Engineer: A loop tryptophan stands out in this site on a deazaflavin-dependent oxidoreductase of the nitroreductase family. The binder is a nanobody, and numbering is sequential along each chain.

The target sequence is: MVKEEADLRQKLNIASEITLSVKGRKSGRDISRPVWFVHEGSTLYLLPVQGSNTNWYKNFQADPTLKISVNNGSETTVKGKPITDSSRVDDVVKKFKSKYGEGDVKKYYPKTDVAVEVPL

The starting nanobody is: QVQLVESGGGLVQPGGSLRLSCAASGFTVSDTFMTWVRQAPGKGPEWIAVIYYPGKTKRTDSTKGRFTISRDNAKNTLYLQMTSLKPEDTALYYCAKDIGPETPGDYRGPGTQVTVSS

How do they meet?

Analyst: Every structure here is computed, and every verdict on binding is inferred from those models without measurement. The binder's CDR3 loop lies against that tryptophan, Trp36, and the target's Pro34 and Val49. CDR1 and CDR2 meet target Lys99, while framework Trp47 rests on target Ile14 and Asn71.

Engineer: With that design as the baseline, what does D98R in CDR3 do?

Analyst: It is predicted to be harmless, with no real gain, so the baseline stays. Binder Asp98 hydrogen-bonds to target Ser16 and Trp36 but sits near the like charge of Glu17. Arginine trades those bonds for a salt bridge to Glu17, and the effects may cancel.

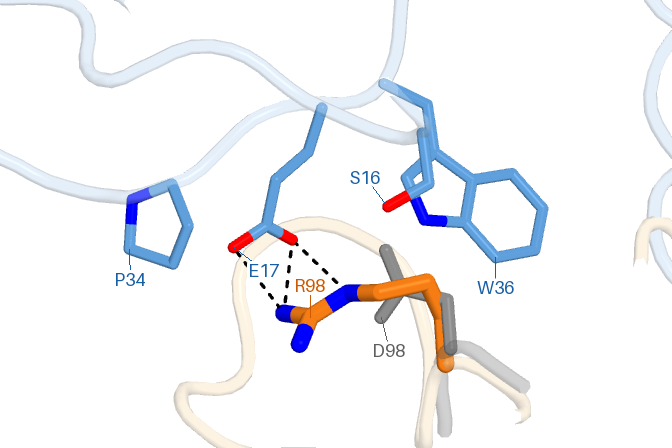
D98R is shown with the old side chain in gray, the new one in orange, and target Ser16, Glu17, Pro34 and Trp36 in blue. Here and below, any dashes link polar atoms that lie close in one sampled model; the text counts only contacts that most of the models share.

Engineer: What about Y52D in CDR2?

Analyst: It is predicted to impair binding severely. Binder Tyr52 lies against target Lys99, and with aspartate the mutant has no reliable placement. An opposite charge apparently cannot replace a ring against that lysine.

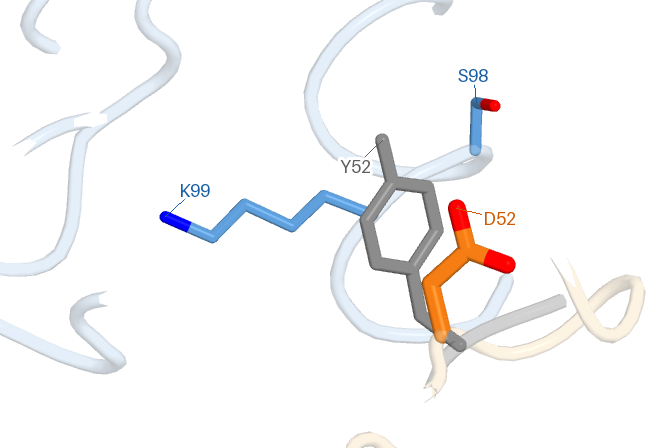
Y52D is laid onto the baseline's pose beside target Ser98 and Lys99.

Engineer: And E102V in CDR3?

Analyst: That is predicted to be very harmful. Binder Glu102 touches target Arg33 and Val49, pairs backbones with Pro34 and hydrogen-bonds to Trp56. Valine leaves the binding mode uncertain, plausibly because it lacks both the reach and the carboxylate.

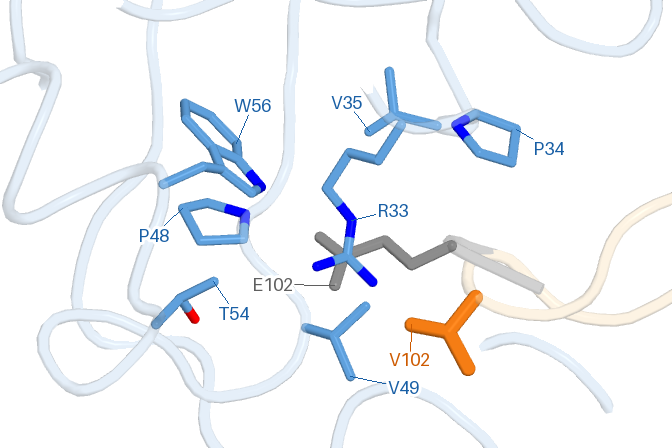
E102V appears with target Arg33, Pro34, Val35, Pro48, Val49, Thr54 and Trp56.

Engineer: How does G100F fare in the same loop?

Analyst: It is predicted to impair binding greatly. Binder Gly100 only grazes target Trp36 and Tyr108, yet the mutant cannot be placed with confidence. The loop may need glycine's small size or backbone freedom.

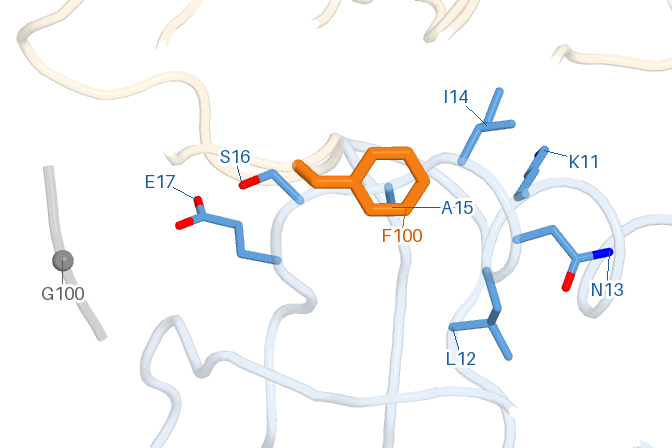
G100F is overlaid on the baseline's pose, with the target stretch from Lys11 to Glu17.

Engineer: What happens with Y53F in CDR2?

Analyst: The edit is predicted to be harmful. Binder Tyr53 merely brushes target Ser98, but removing its hydroxyl leaves no dependable pose. That faint contact does not explain the loss.

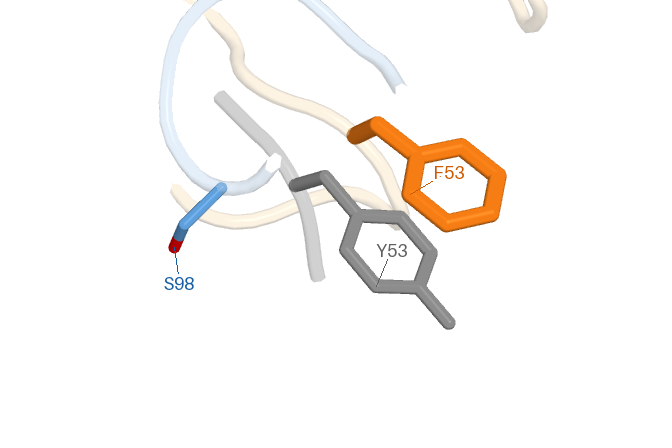
Y53F is shown beside target Ser98.

Engineer: And Y53R?

Analyst: Arginine is also predicted to impair binding. A flexible, positive side chain replaces the ring near target Ser98, and the complex becomes too uncertain to read new contacts from.

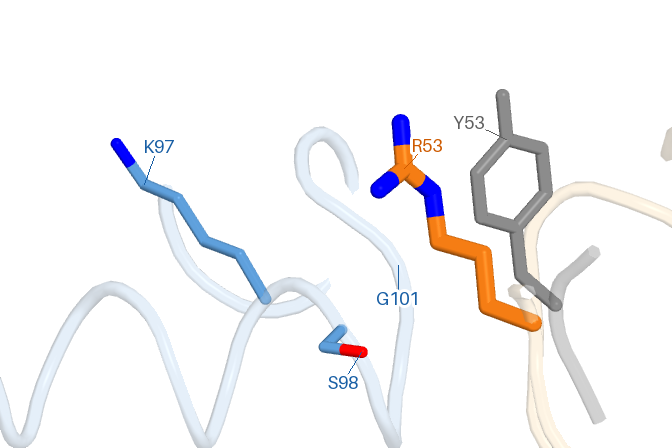
Y53R appears with target Lys97, Ser98 and Gly101.

Engineer: What does Y52E do?

Analyst: It is predicted to be very harmful. Glutamate reaches farther than aspartate but likewise yields no trustworthy pose. Both results suggest that the patch at target Lys99 prefers tyrosine's broad surface to an acid.

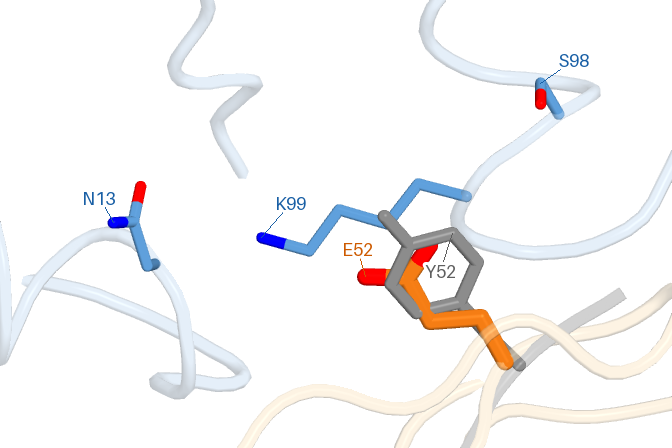
Y52E is laid onto the baseline's pose near target Asn13, Ser98 and Lys99.

Engineer: How about F33P in CDR1?

Analyst: Proline is predicted to impair binding. Binder Phe33 covers target Ala15, Ser16 and Lys99, and the mutant has no settled position. Proline may supply too little surface or distort the backbone.

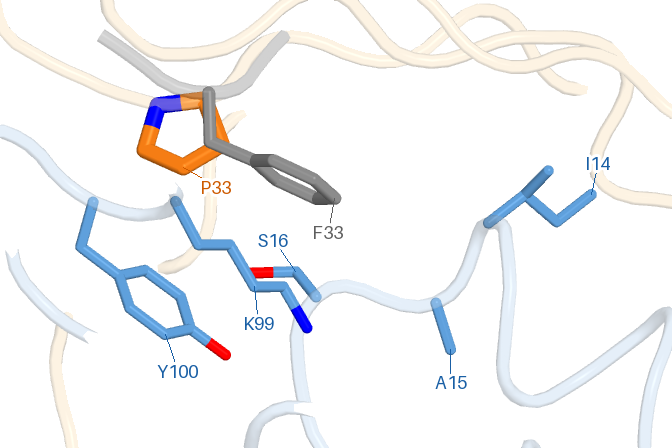
F33P is drawn with target Ile14, Ala15, Ser16, Lys99 and Tyr100.

Engineer: And T32S, next door?

Analyst: It is predicted to improve binding greatly, and this mutant becomes the baseline. Threonine skims target Asp104 and serine skims target Tyr100, so direct contacts do not explain the gain. Losing a methyl group may let the loops settle differently.

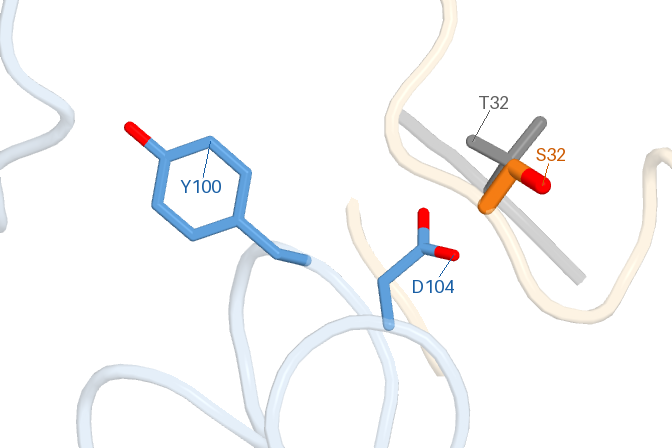
T32S is shown with target Tyr100 and Asp104.

Engineer: On that baseline, what does D98F do?

Analyst: It is predicted to be very harmful. Phenylalanine touches target Ser16 and Glu17 but gives up aspartate's hydrogen bonds to Ser16 and Trp36. Binder Tyr53 also loses a backbone bond to target Lys99. A nonpolar ring seems poorly suited to this polar spot.

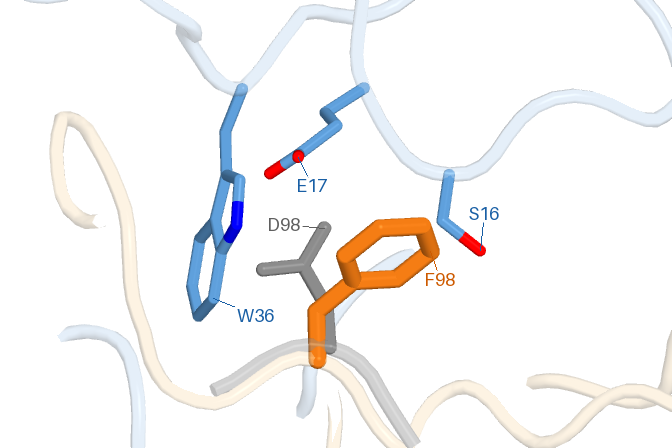
D98F appears beside target Ser16, Glu17 and Trp36.

Engineer: What about E102D?

Analyst: The shorter acid is predicted to impair binding. In this baseline, binder Glu102 forms a salt bridge with target Arg33 and hydrogen-bonds to Trp56 and the backbones of Pro34 and Val49. Aspartate keeps only packing against Val49, suggesting that the charge needs glutamate's reach.

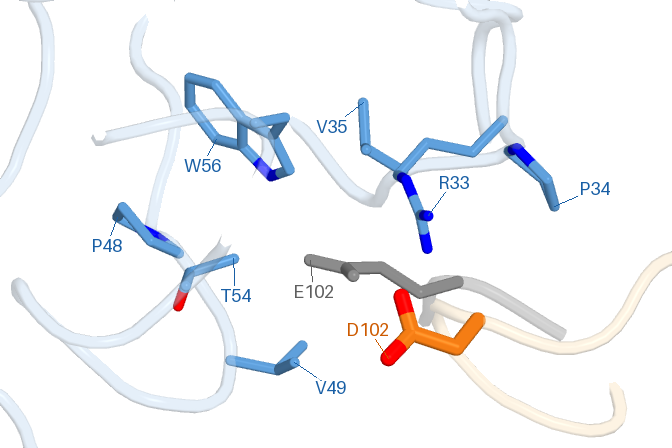
E102D is drawn among target Arg33, Pro34, Val35, Pro48, Val49, Thr54 and Trp56.

Engineer: How does F33R fare?

Analyst: It is predicted to impair binding sharply. Arginine keeps the ring's contacts with target Ser16, Lys99 and Tyr100 and adds hydrogen bonds to Ser16 and the Ile14 backbone. However, binder Val50, Tyr53 and Asp61 lose their links to target Ile14, Lys99 and Gln10, respectively, which may outweigh the new bonds.

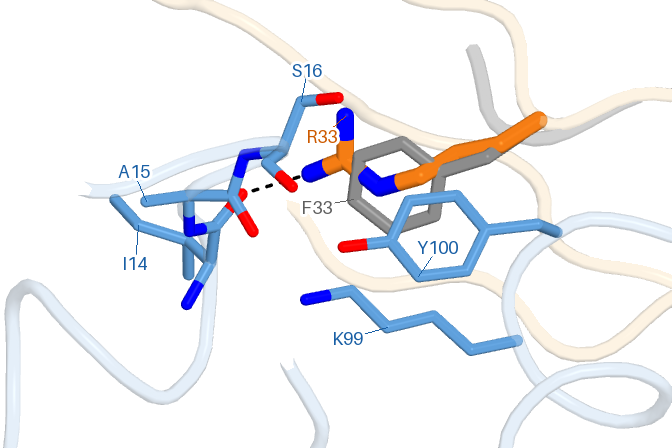
F33R is shown with target Ile14, Ala15, Ser16, Lys99 and Tyr100.

Engineer: And Y53S?

Analyst: Serine is predicted to be helpful, and it joins T32S in the baseline. It keeps the backbone bond to target Lys99 while giving up tyrosine's contact with Gly101. Binder Asp31 now meets that glycine and bonds to the backbones of target Glu102 and Gly103, though binder Glu102 loses its bond to target Val49. Given the phenylalanine and arginine results, this position may favor a hydroxyl, especially on a small side chain.

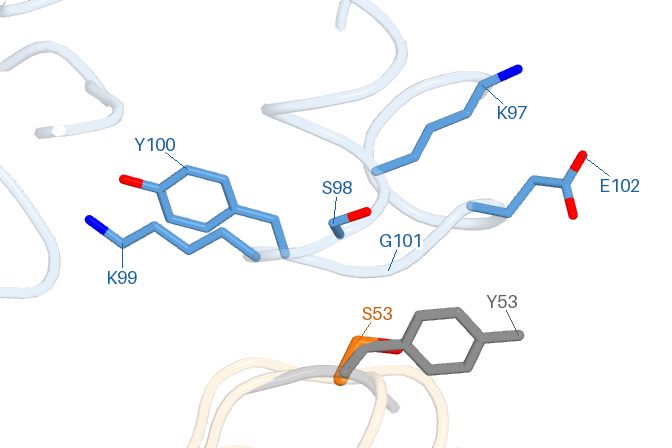
Y53S appears with target Lys97, Ser98, Lys99, Tyr100, Gly101 and Glu102.

Engineer: What does P101F do in CDR3?

Analyst: It is predicted to be very harmful. Binder Pro101 nestles among target Trp36, Val49, Tyr108 and Tyr109, whereas the mutant has no convincing pose. Phenylalanine may be too large for that cluster, or the loop may need proline's rigidity.

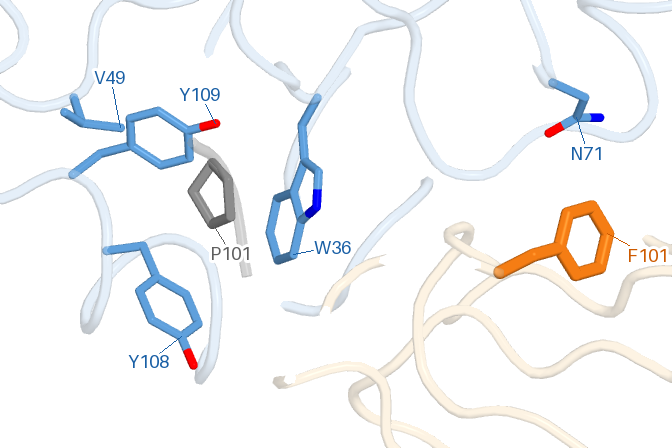
P101F is overlaid on the baseline's pose with target Trp36, Val49, Asn71, Tyr108 and Tyr109.

Engineer: How about F33I?

Analyst: It is predicted to improve binding and is carried into the baseline. Isoleucine leaves target Ala15, Ser16 and Lys99, keeps Tyr100 and reaches Trp36. Binder Tyr52 gains contact with target Ser16 and Tyr100, and binder Ser53 bonds to target Asp104, although binder Asp31 loses its recent contacts. A compact hydrophobic side chain may fit better against the two aromatic rings.

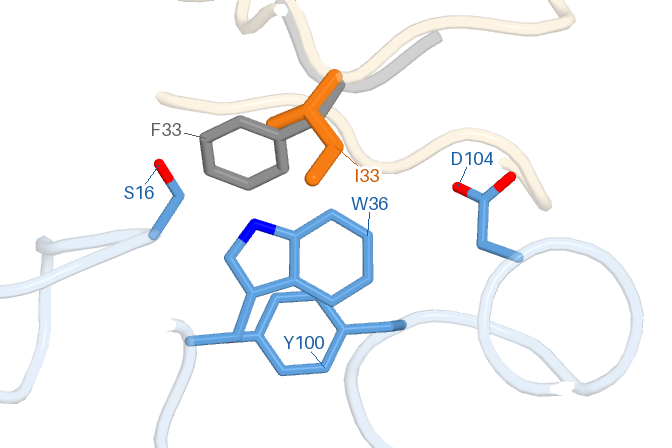
F33I is shown with the old binder laid onto the new pose, beside target Ser16, Trp36, Tyr100 and Asp104.

Engineer: What happens with P54D in CDR2?

Analyst: It is predicted to be harmless, and the baseline is unchanged. Proline rests on target Tyr100 and Gly101, while aspartate hardly reaches Gly101. Other contacts shift both ways, perhaps evening out: binder Lys58 gains a bond to the target's Asn13 backbone, for example, while binder Pro104 leaves target Pro34.

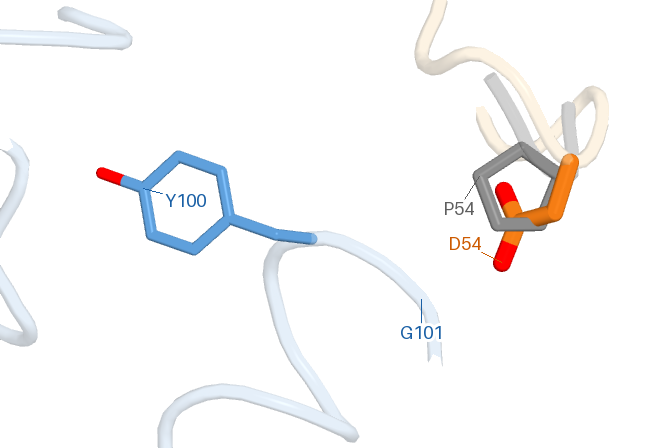
P54D appears beside target Tyr100 and Gly101.

Engineer: And D98Y?

Analyst: Tyrosine is predicted to impair binding severely. In this baseline, binder Asp98 simply sits near target Glu17, whereas tyrosine hydrogen-bonds to Glu17 and Trp36. Despite further gains elsewhere, binder Ile33, Trp47 and Tyr52 lose contact with target Tyr100, Asn71 and Ser16, respectively. Accommodating the ring may shift the wider interface.

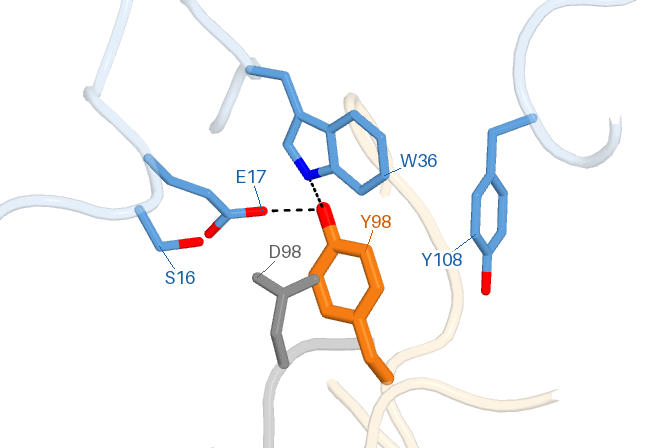
D98Y is drawn with target Ser16, Glu17, Trp36 and Tyr108.

Engineer: What about D98M?

Analyst: It too is predicted to be very harmful. Methionine adds packing against target Ser16, Glu17 and Trp36, while binder Tyr52 loses Ser16. Since arginine is tolerated on the starting design, loss of charge is a likelier common cause here than bulk alone.

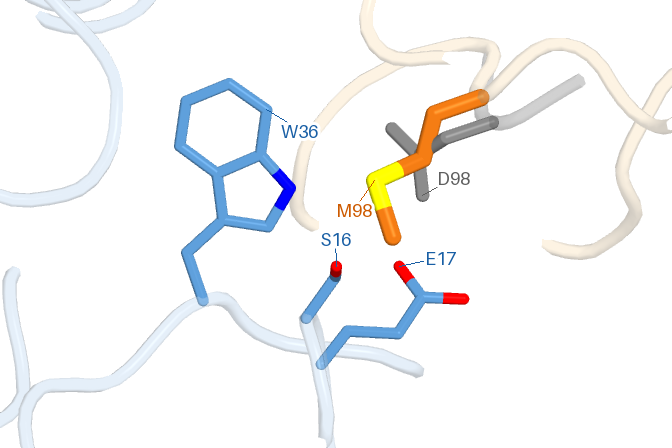
D98M is shown beside target Ser16, Glu17 and Trp36.

Engineer: How does P54S fare?

Analyst: It is predicted to be harmful. Proline's contacts with target Tyr100 and Gly101 vanish, and serine finds no lasting partner, although binder Trp47 gains contact with target Ala15 and a bond to Asn71. Aspartate gives up much the same packing without penalty, so that loss is an incomplete explanation.

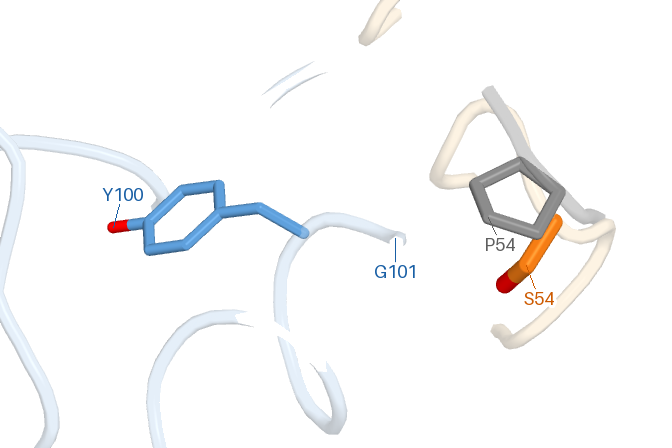
P54S appears with target Tyr100 and Gly101.

Engineer: Which design ranks highest overall?

Analyst: T32S/F33I/Y53S does. Together these edits are predicted to improve binding greatly over the start, and the interface is modelled with confidence.

Its sequence is: QVQLVESGGGLVQPGGSLRLSCAASGFTVSDSIMTWVRQAPGKGPEWIAVIYSPGKTKRTDSTKGRFTISRDNAKNTLYLQMTSLKPEDTALYYCAKDIGPETPGDYRGPGTQVTVSS

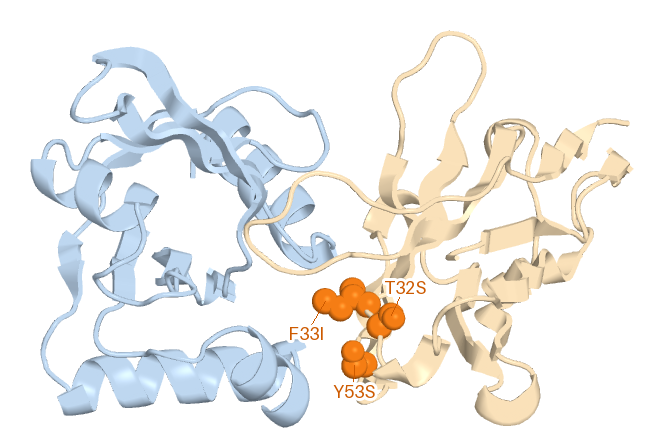
The whole final complex shows the target in pale blue and the binder in pale orange, with side chains that differ from the start as orange spheres.

Engineer: What does this target want from a binder?

Analyst: In CDR3, the predictions favor Gly100, then Pro101 against the target's aromatic cluster around Trp36, then Glu102 with the length to reach target Arg33 and Trp56. Binder position 98 accepts aspartate or arginine. In CDR1, they favor a small serine at 32 and a compact, hydrophobic isoleucine at 33 against target Trp36 and Tyr100. In CDR2, they favor the Tyr52 ring on target Lys99, Ser53 bonding to target Asp104, and proline or aspartate at 54.

They argue against acids at binder position 52, proline or arginine at 33, phenylalanine or arginine at 53, and serine at 54. In CDR3, they disfavor large uncharged side chains at 98, phenylalanine at 100 or 101, and shorter side chains at 102.